# A two-helix minibinder against the cysteine loop of CheD

A cysteine, following a glycine and a serine in a loop, is the most distinctive residue at this site on the probable chemoreceptor glutamine deamidase CheD from a Bacillota bacterium. The binder is a 63-residue miniprotein that lays two helices against the site. Every structure and every effect on binding described here is computed from structure predictions, and none is measured.

Target sequence: MTELFVNIGELKVLRGKGKLIAIGLGSCVGVALIDAEEQVAGLAHVFLHTSNNRQSETQPGKFADTAIDALLEAVLRQGAKRERLQAKIAGGACLFPSISGATTCVGELNVQAVLKHLGKAGIVLAGKDVGGSLGRKMTVDVSDGSVFVQTIGQEPRRM

Starting binder, the first running best: MSREEKIRAAKERLATVDAAWSSYLEAYKNSSSKREKLELMRKQLDAERQMHQLAFYIAELEQ

Predicted complex (target, then binder):
């Protein structure tokens, strides 16, 4: 069985079968786009809310403001139908104090940016498991479109 | 240190922590121990925290 791990800043897509896995989701957000009927799914491991309009990184999943469109394009290229796509997201914990003295933690910034760009792309949000203070593992089973999330110290749960 | 030297040093540290994060992932993938996997995830979370701190510091300096 194919298992693909999606590192910080990466995005990957599978068709037919296999699993897409993001571990170590602290303040990062895992974003899955799923067409269960077509058996196509993609997973991005989003690191920060904005690219700040700077020169593009080589990691297409790194910034929320560019990663959603890149992930969408990737799943459509593999045969997903836009009208069937559903998004599920996980992560965005507030593990650490605000770095810049802002009242909003990094995880919250990432979640809000991901939600904003999913909305701009017209993608239905079918599941959200975000916030809190604990790290997460996110697993997407491409064969049936199921998504499981496991918070450190807890049992896995279906999203 | 000059502003440019601070940015360069912070970027080097960011690359080092990023590499550490990746090495913890590889160890996680090769481990058969639930206890070891949990410890590696905790190390990844600490590395991620450092990466975020460095990214914001660099952005601040580049303004």
């Amino acid at each position: 069985m194919t298992e693909l791990f999606v590192n910080i800043g990466e995005l990957k897509v599978l068709r037919g079968k296999g699993k897409l896995i993001a571990i170590g989701l602290g303040s990062c957000v895992g974003v899955a786009l799923i067409d269960a009927e077509e058996q196509v799914a993609g997973l991005a491991h989003v690191f920060l809310h904005t690219s700040n309009n700077r020169q593009s990184e080589t990691q297409p999943g790194k910034f929320a403001d560019t990663a959603i469109d890149a992930l969408l394009e990737a799943v459509l290229r593999q045969g997903a139908k836009r009208e069937r796509l559903q998004a599920k997201i996980a992560g965005g914990a507030c593990l650490f104090p605000s770095i810049s003295g802002a009242t909003t933690c990094v995880g919250e910034l990432n979640v809000q940016a991901v939600l904003k760009h999913l909305g701009k792309a017209g993608i239905v949000l079918a599941g959200k498991d975000v916030g809190g203070s604990l790290g997460r593992k996110m697993t997407v089973d491409v064969s049936d479109g199921s998504v499981f999330v496991q918070t450190i110290g807890q049992e896995p749960r279906r999203m | 240190m000059s502003r440019e030297e601070k940015i360069r040093a912070a970027k080097e540290r960011l690359a080092t922590v990023d590499a550490a994060w990746s090495s913890y992932l590889e160890a996680y993938k090769n481990s058969s121990s639930k206890r070891e996997k949990l410890e590696l995830m905790r190390k990844q979370l600490d590395a991620e925290r450092q990466m975020h701190q460095l990214a914001f510091y660099i952005a601040e300096l580049e303004q």

## The Gly26–Cys28 loop and the flanks of the site

The first candidate is W21Y+Q44E+E48H+E62M. Binder Trp21 rests on target Asn7, Ile8 and His45, and Gln44 on target Ile23. Binder Glu48 hydrogen-bonds to the backbone of the target's Gly26–Ser27–Cys28 loop, while Glu62 forms a salt bridge with target Arg54. The combination is expected to reduce affinity sharply and yields no reliable complex. Losing both carboxylate interactions is a plausible cause.

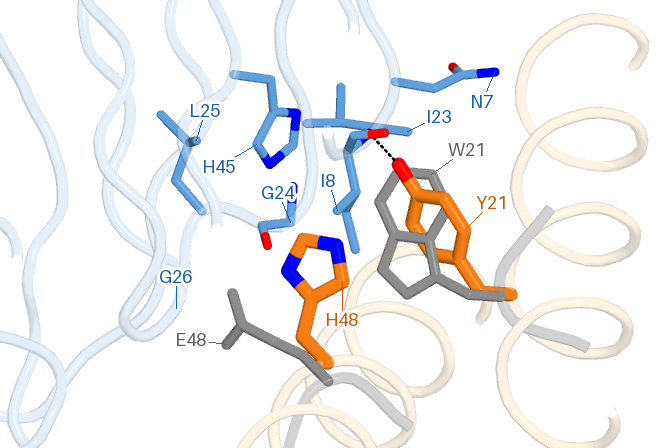
Binder mutations E48H and W21Y near target Asn7, Ile8, Gly26 and His45, with old side chains gray, new ones orange and target residues blue. Only one of the repeated predictions is pictured each time, with dashes for its possible hydrogen bonds; the discussion ignores those that don't recur across predictions.

L25I+E62K alters binder Leu25, which touches target Phe5 and Ile23, and reverses the charge facing target Arg54. Expected affinity falls steeply. The isoleucine keeps Ile23 but loses Phe5, and the lysine puts a positive charge close to the arginine. Repulsion and poorer packing may both contribute.

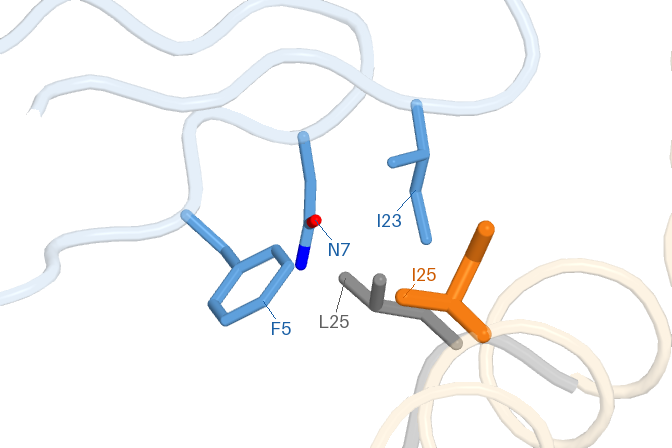
L25I beside target Phe5, Asn7 and Ile23.

L25G+A55Q+A59K+E62Q revisits those positions and also changes binder Ala55, against target Phe47, and Ala59, which has no steady contact. A large loss of affinity is predicted, with no dependable binding geometry. Glycine removes a nonpolar side chain and tends to loosen helices, and glutamine cannot form the salt bridge.

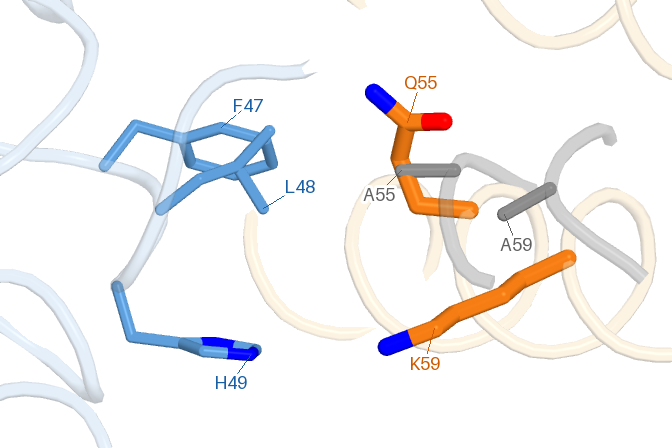
A55Q and A59K near target Phe47, Leu48 and His49.

## Ile23 and the nonpolar patch around Val106

Q44M+F56Y changes binder Gln44, on target Ile23, and Phe56, on target Leu48, Ile99 and Val106. The pair is expected to enhance affinity and becomes the running best. Both new residues keep the old partners. Binder Met41 gains target Ile23 as Leu25 loses it, and binder Ala55 reaches target Leu48. Methionine may suit the nonpolar isoleucine better than an amide does, but the gain cannot be assigned to either mutation.

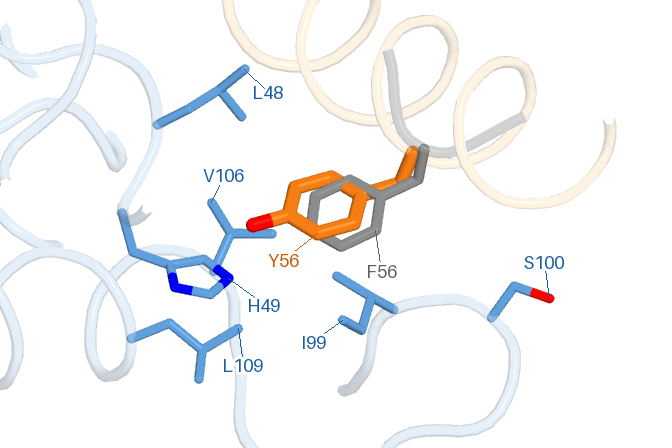
F56Y among target Leu48, Ile99, Val106 and Leu109.

In R42D+R49H+A55R+E60D, binder Arg49 starts against target Phe96 and Ala55 against target Phe47 and Leu48, while Arg42 and Glu60 have no lasting partner. These mutations are expected to reduce affinity greatly, and the binder's placement becomes uncertain. A long, charged arginine may fit poorly where alanine meets nonpolar side chains.

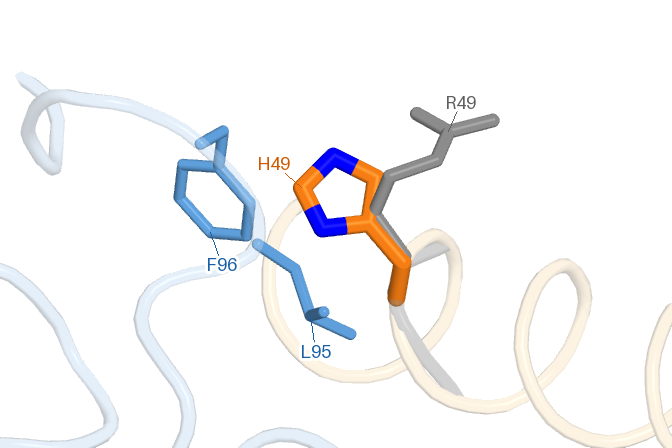
R49H near target Leu95 and Phe96, with the variant laid onto the earlier design's pose.

## The loop backbone and the neighboring strands

K29R+E48D keeps both charges. Binder Lys29 lies on target Phe5, and Glu48 touches target Ile8 as well as bonding to the loop. Predicted affinity is about unchanged, so the running best stays. Arginine retains Phe5. The shorter aspartate stays against Gly26 but hydrogen-bonds only to Ser27, while binder Arg49 gains target Leu95 and His52 gains target Cys28. These gains may offset the losses.

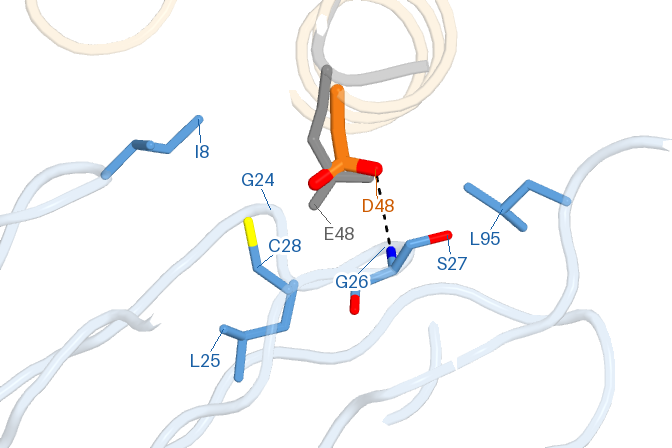
E48D at the target loop of Gly26, Ser27 and Cys28.

L45S+R49V shortens binder Leu45, which covers target Gly24, Gly135 and Ile152, and Arg49, beside target Phe96. The pair is expected to reduce affinity. Serine keeps only Gly24, although valine touches both Leu95 and Phe96. Binder Glu48 also shifts, losing its bond to target Ser27 and forming one to His45. Lost nonpolar cover and a disturbed loop contact are likely reasons.

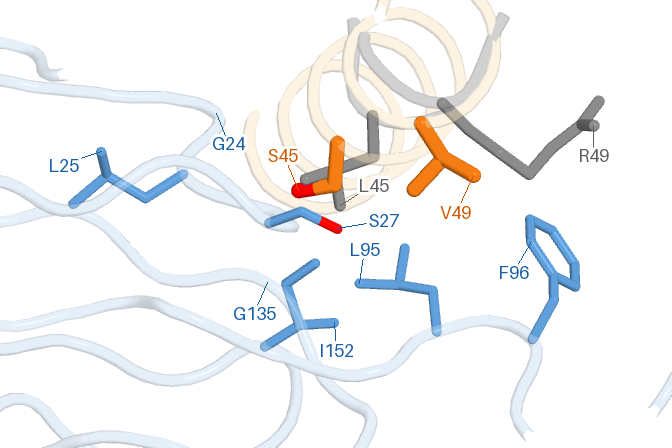
L45S and R49V near target Gly24, Leu95, Phe96, Gly135 and Ile152.

W21Y+R42F+M44Y+A55L replaces binder Trp21 at target Asn7, Ile8 and His45, Met44 at Ile23, Ala55 at Phe47 and Leu48, and the unengaged Arg42. Predicted affinity drops heavily, and no convincing complex emerges. Added bulk at binder positions 44 and 55 could cause crowding, though there are no contacts to confirm it.

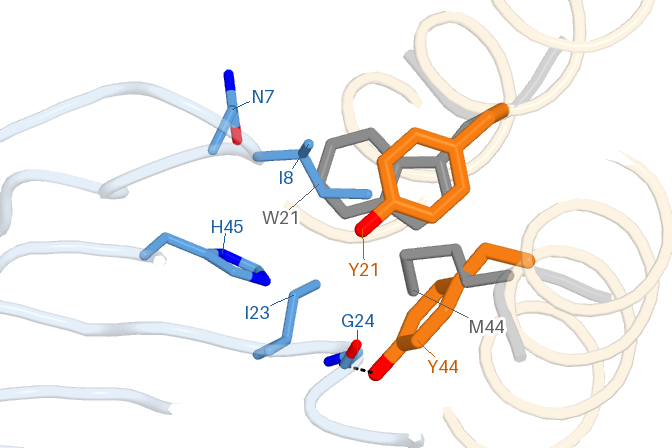
W21Y and M44Y near target Asn7, Ile8, Ile23 and His45.

## Around Phe47

K29F+L45F+M51R+H52D changes binder Lys29 at target Phe5, Leu45 at the two glycines and Ile152, and Met51 at Ile8 and Phe47. Binder His52 touches target Ser27, Phe47, Phe96 and Val106 and hydrogen-bonds to the Phe47 backbone. Much weaker binding is expected, with no trustworthy placement. Burying new charges against this largely nonpolar surface is probably costly.

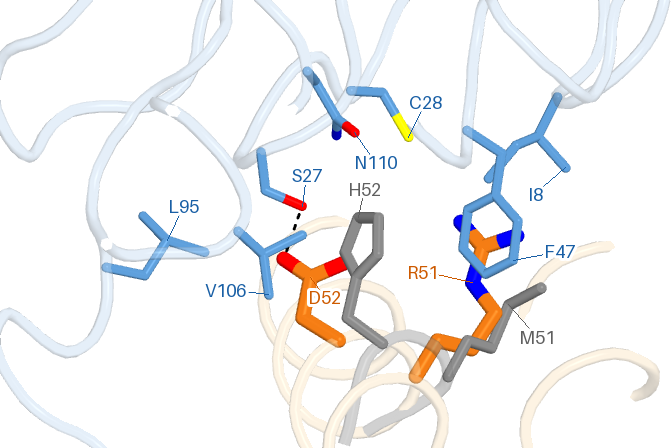
H52D and M51R near target Ile8, Ser27, Phe47 and Val106.

E48L+Y56W exchanges the binder's loop-binding glutamate and enlarges its Tyr56, which sits on target Leu48, Ile99 and Val106. This candidate is expected to reduce affinity substantially. The new leucine touches target Gly26, Cys28 and Phe47, but its side chain cannot hydrogen-bond. Tryptophan keeps Ile99 and trades the other partners for Leu109. Leaving the loop's backbone amides without an acceptor may be the main cost.

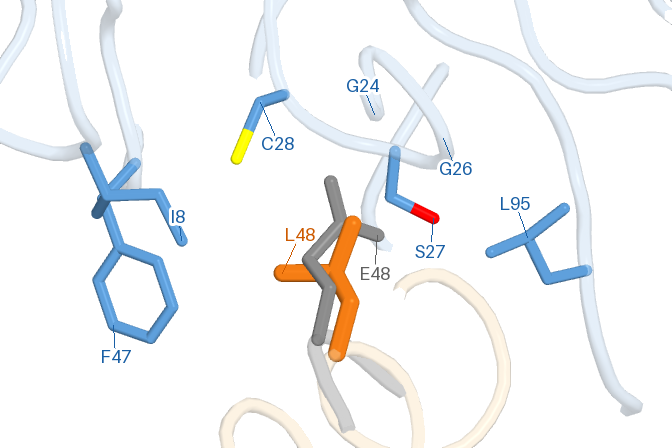
E48L beside target Gly26, Ser27, Cys28 and Phe47.

W21L+K29L+H52F+E60L alters binder Trp21 near target Ile8, Lys29 on Phe5, His52 on Phe47 and its neighbors, and the unpartnered Glu60. The expected loss of affinity is large, and the complex is poorly defined. Phenylalanine keeps a ring at position 52 but lacks histidine's hydrogen-bonding nitrogens, which may matter here.

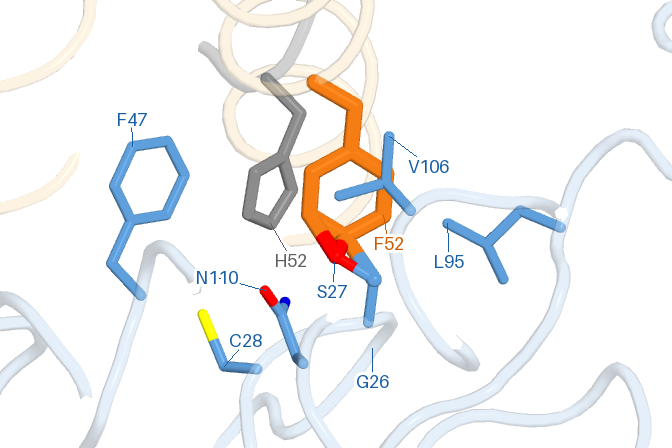
H52F among target Ser27, Cys28, Phe47 and Val106.

## Ile8, Ile23 and their surroundings

W21F+Y56F trims binder Trp21, on target Asn7, Ile8 and His45, and removes the hydroxyl of Tyr56, on target Leu48, Ile99 and Val106. No clear change in affinity is expected, and neither mutation is kept. Phe21 swaps target His45 for Gly24, and Phe56 keeps its patch and adds Leu109. Neither the indole nor the hydroxyl appears essential.

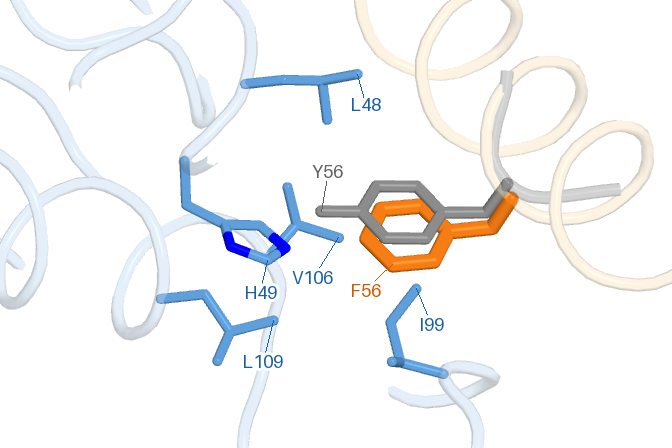
Y56F among target Leu48, Ile99, Val106 and Leu109.

M44Q+E48D restores binder Gln44 opposite target Ile23 and shortens the acid at the loop. Predicted affinity stays level with the running best, which is retained. Glutamine still touches Ile23, and aspartate bonds to the backbone of Ser27 and Cys28. Either acid seems workable. With both earlier mutations now reverted in separate candidates at no clear cost, the source of the Q44M+F56Y gain remains open.

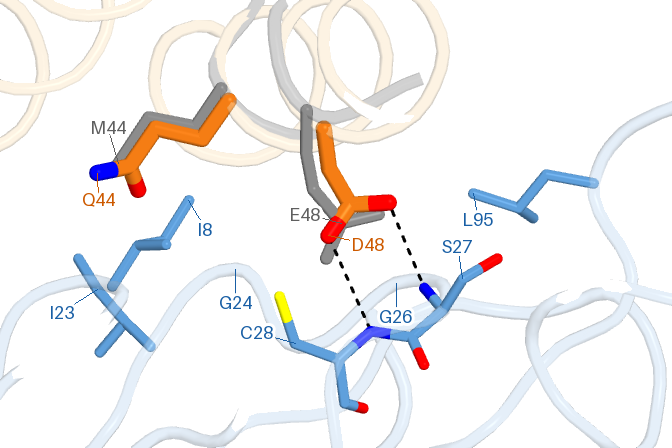
E48D and M44Q near target Ile23, Gly26, Ser27 and Cys28.

R42K+M51Y combines a conservative change at binder Arg42, which has no steady contact, with replacement of Met51, against target Ile8 and Phe47. It is expected to reduce affinity severely and gives no credible bound structure. A rigid ring may not fit where flexible methionine does, although the mutations are not tested apart.

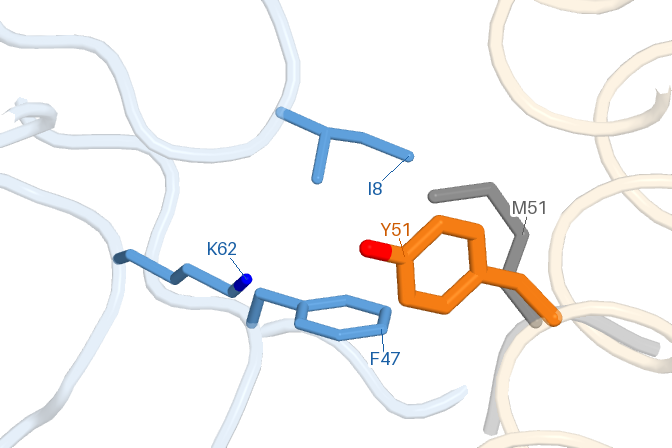
M51Y beside target Ile8, Phe47 and Lys62.

## Phe5, Ile152 and the loop

L25I+Y28R+L38M+E48Y changes binder Leu25 on target Phe5, Tyr28 on Ile23, Leu38 at the edge of Ile152, and Glu48 at the loop. Far lower affinity is predicted, without a settled binding mode. Loss of the carboxylate is again a suspect, among several.

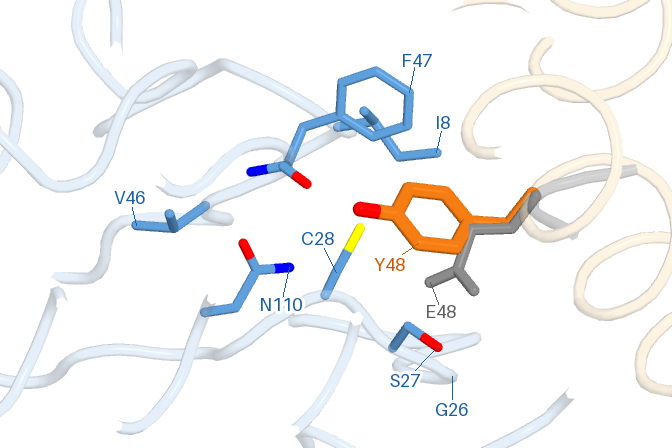
E48Y near target Gly26, Ser27, Cys28 and Phe47, with the variant laid onto the earlier design's pose.

Y28W+M41H+E48L+E60D replaces binder Tyr28 on target Ile23, Met41 on Ile23 and Ile152, the loop-binding Glu48 and the unengaged Glu60. The set is expected to reduce affinity greatly, and the binder finds no reliable position. Leucine again offers the loop no acceptor, and histidine brings polarity between two isoleucines.

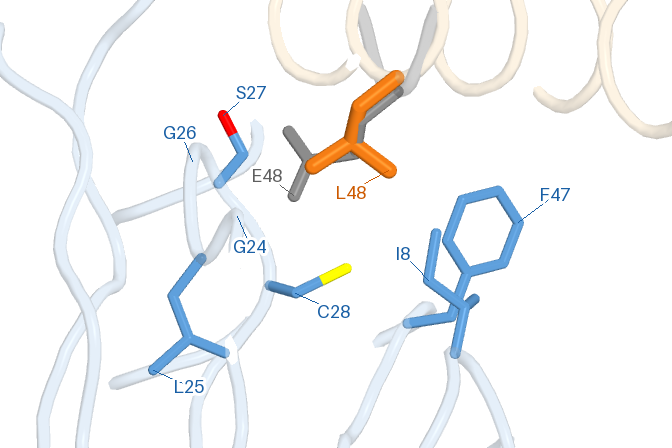
E48L near target Ile8, Gly26, Ser27 and Cys28, with the variant laid onto the earlier design's pose.

W21N+L25V+M41W+E48D alters binder Trp21 at target Asn7, Ile8 and His45, Leu25 at Phe5, Met41 at Ile23 and Ile152, and Glu48 at the loop. Affinity is expected to rise, and all four mutations enter the running best. Trp41 spreads across target Ile23, Arg136, Lys137, Gln150, Thr151 and Ile152. Asp48 bonds to the backbone of Gly26, Ser27 and Cys28, Val25 meets Phe5 and Asn7, and Asn21 only grazes Ile8. The broad indole contact is an appealing explanation, but no candidate isolates it.

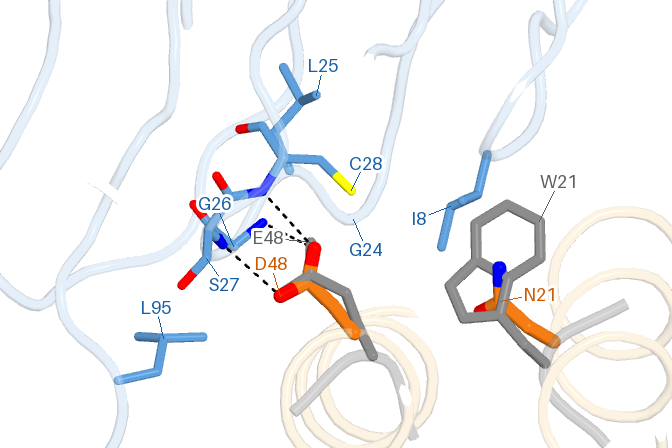
E48D and W21N near target Ile8, Gly26, Ser27 and Cys28.

L38D+L45F+D48Y+A55Y changes binder Leu38 on target Ile152, Leu45 on Gly24, Gly135 and Ile152, Asp48 at the loop, and Ala55 on Phe47 and Leu48. Expected affinity falls far below the running best. Asp38 has no steady partner, and Phe45 moves to target Gly26, Leu95 and Gly135, so both leave Ile152. Tyr55 keeps alanine's partners, while Tyr48 turns toward target Ile8, Gly24 and His45. The lost loop hydrogen bonds and nonpolar cover probably outweigh the new contacts.

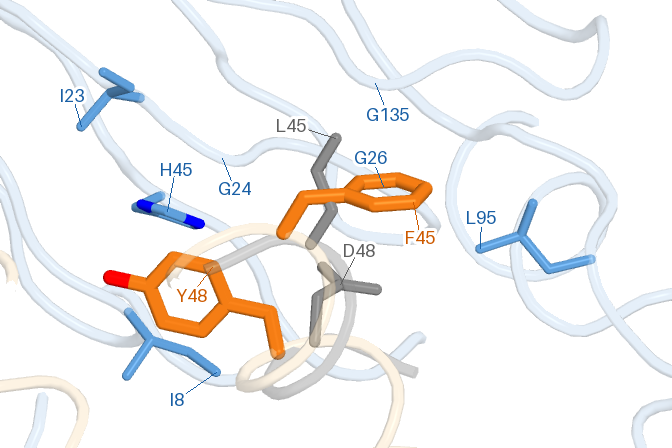
L45F and D48Y near target Ile8, Gly24, Gly26, His45, Leu95 and Gly135.

## The complete interface

The best design overall carries W21N+L25V+M41W+Q44M+E48D+F56Y. It is expected to bind far more strongly than the start, and its interface is predicted with confidence.

Final binder: MSREEKIRAAKERLATVDAANSSYVEAYKNSSSKREKLELWRKMLDADRQMHQLAYYIAELEQ

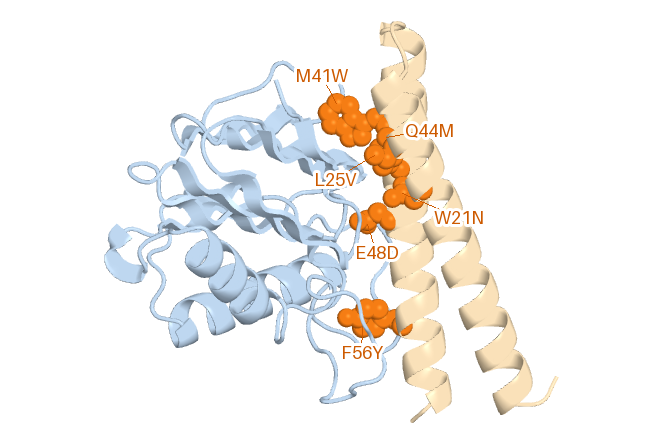
The whole final complex, with the target pale blue, the binder pale orange and the side chains that differ from the start as orange spheres.

## What CheD wants from a binder

The predictions favor a carboxylate, aspartate or glutamate, at binder position 48 to accept hydrogen bonds from the target's Gly26–Cys28 backbone. Every candidate without one is predicted to bind far worse, though each carries other mutations too. With the same caveat, they favor binder His52 bonding to the backbone of target Phe47, and Glu62 pairing with target Arg54.

Around these polar contacts, the predictions favor fitted, mostly nonpolar side chains. Binder Trp41 covers the surface from target Ile23 to Ile152, with Leu38 and Leu45 also meeting Ile152. Flexible Met51 and small Ala55 suit target Phe47, and phenylalanine or tyrosine at binder position 56 suits target Leu48, Ile99 and Val106. On the first helix, Val25 and Tyr28 cover target Phe5, and Tyr28 also hydrogen-bonds to target Lys137. Binder position 21 does not seem to need a large ring, and position 44 accepts methionine or glutamine.

The predictions argue against a positive charge facing target Arg54, new charges or bulk beside target Phe47, and changes that uncover target Ile152. Above all, they disfavor trading the acid at the cysteine loop for a hydrophobic or aromatic side chain.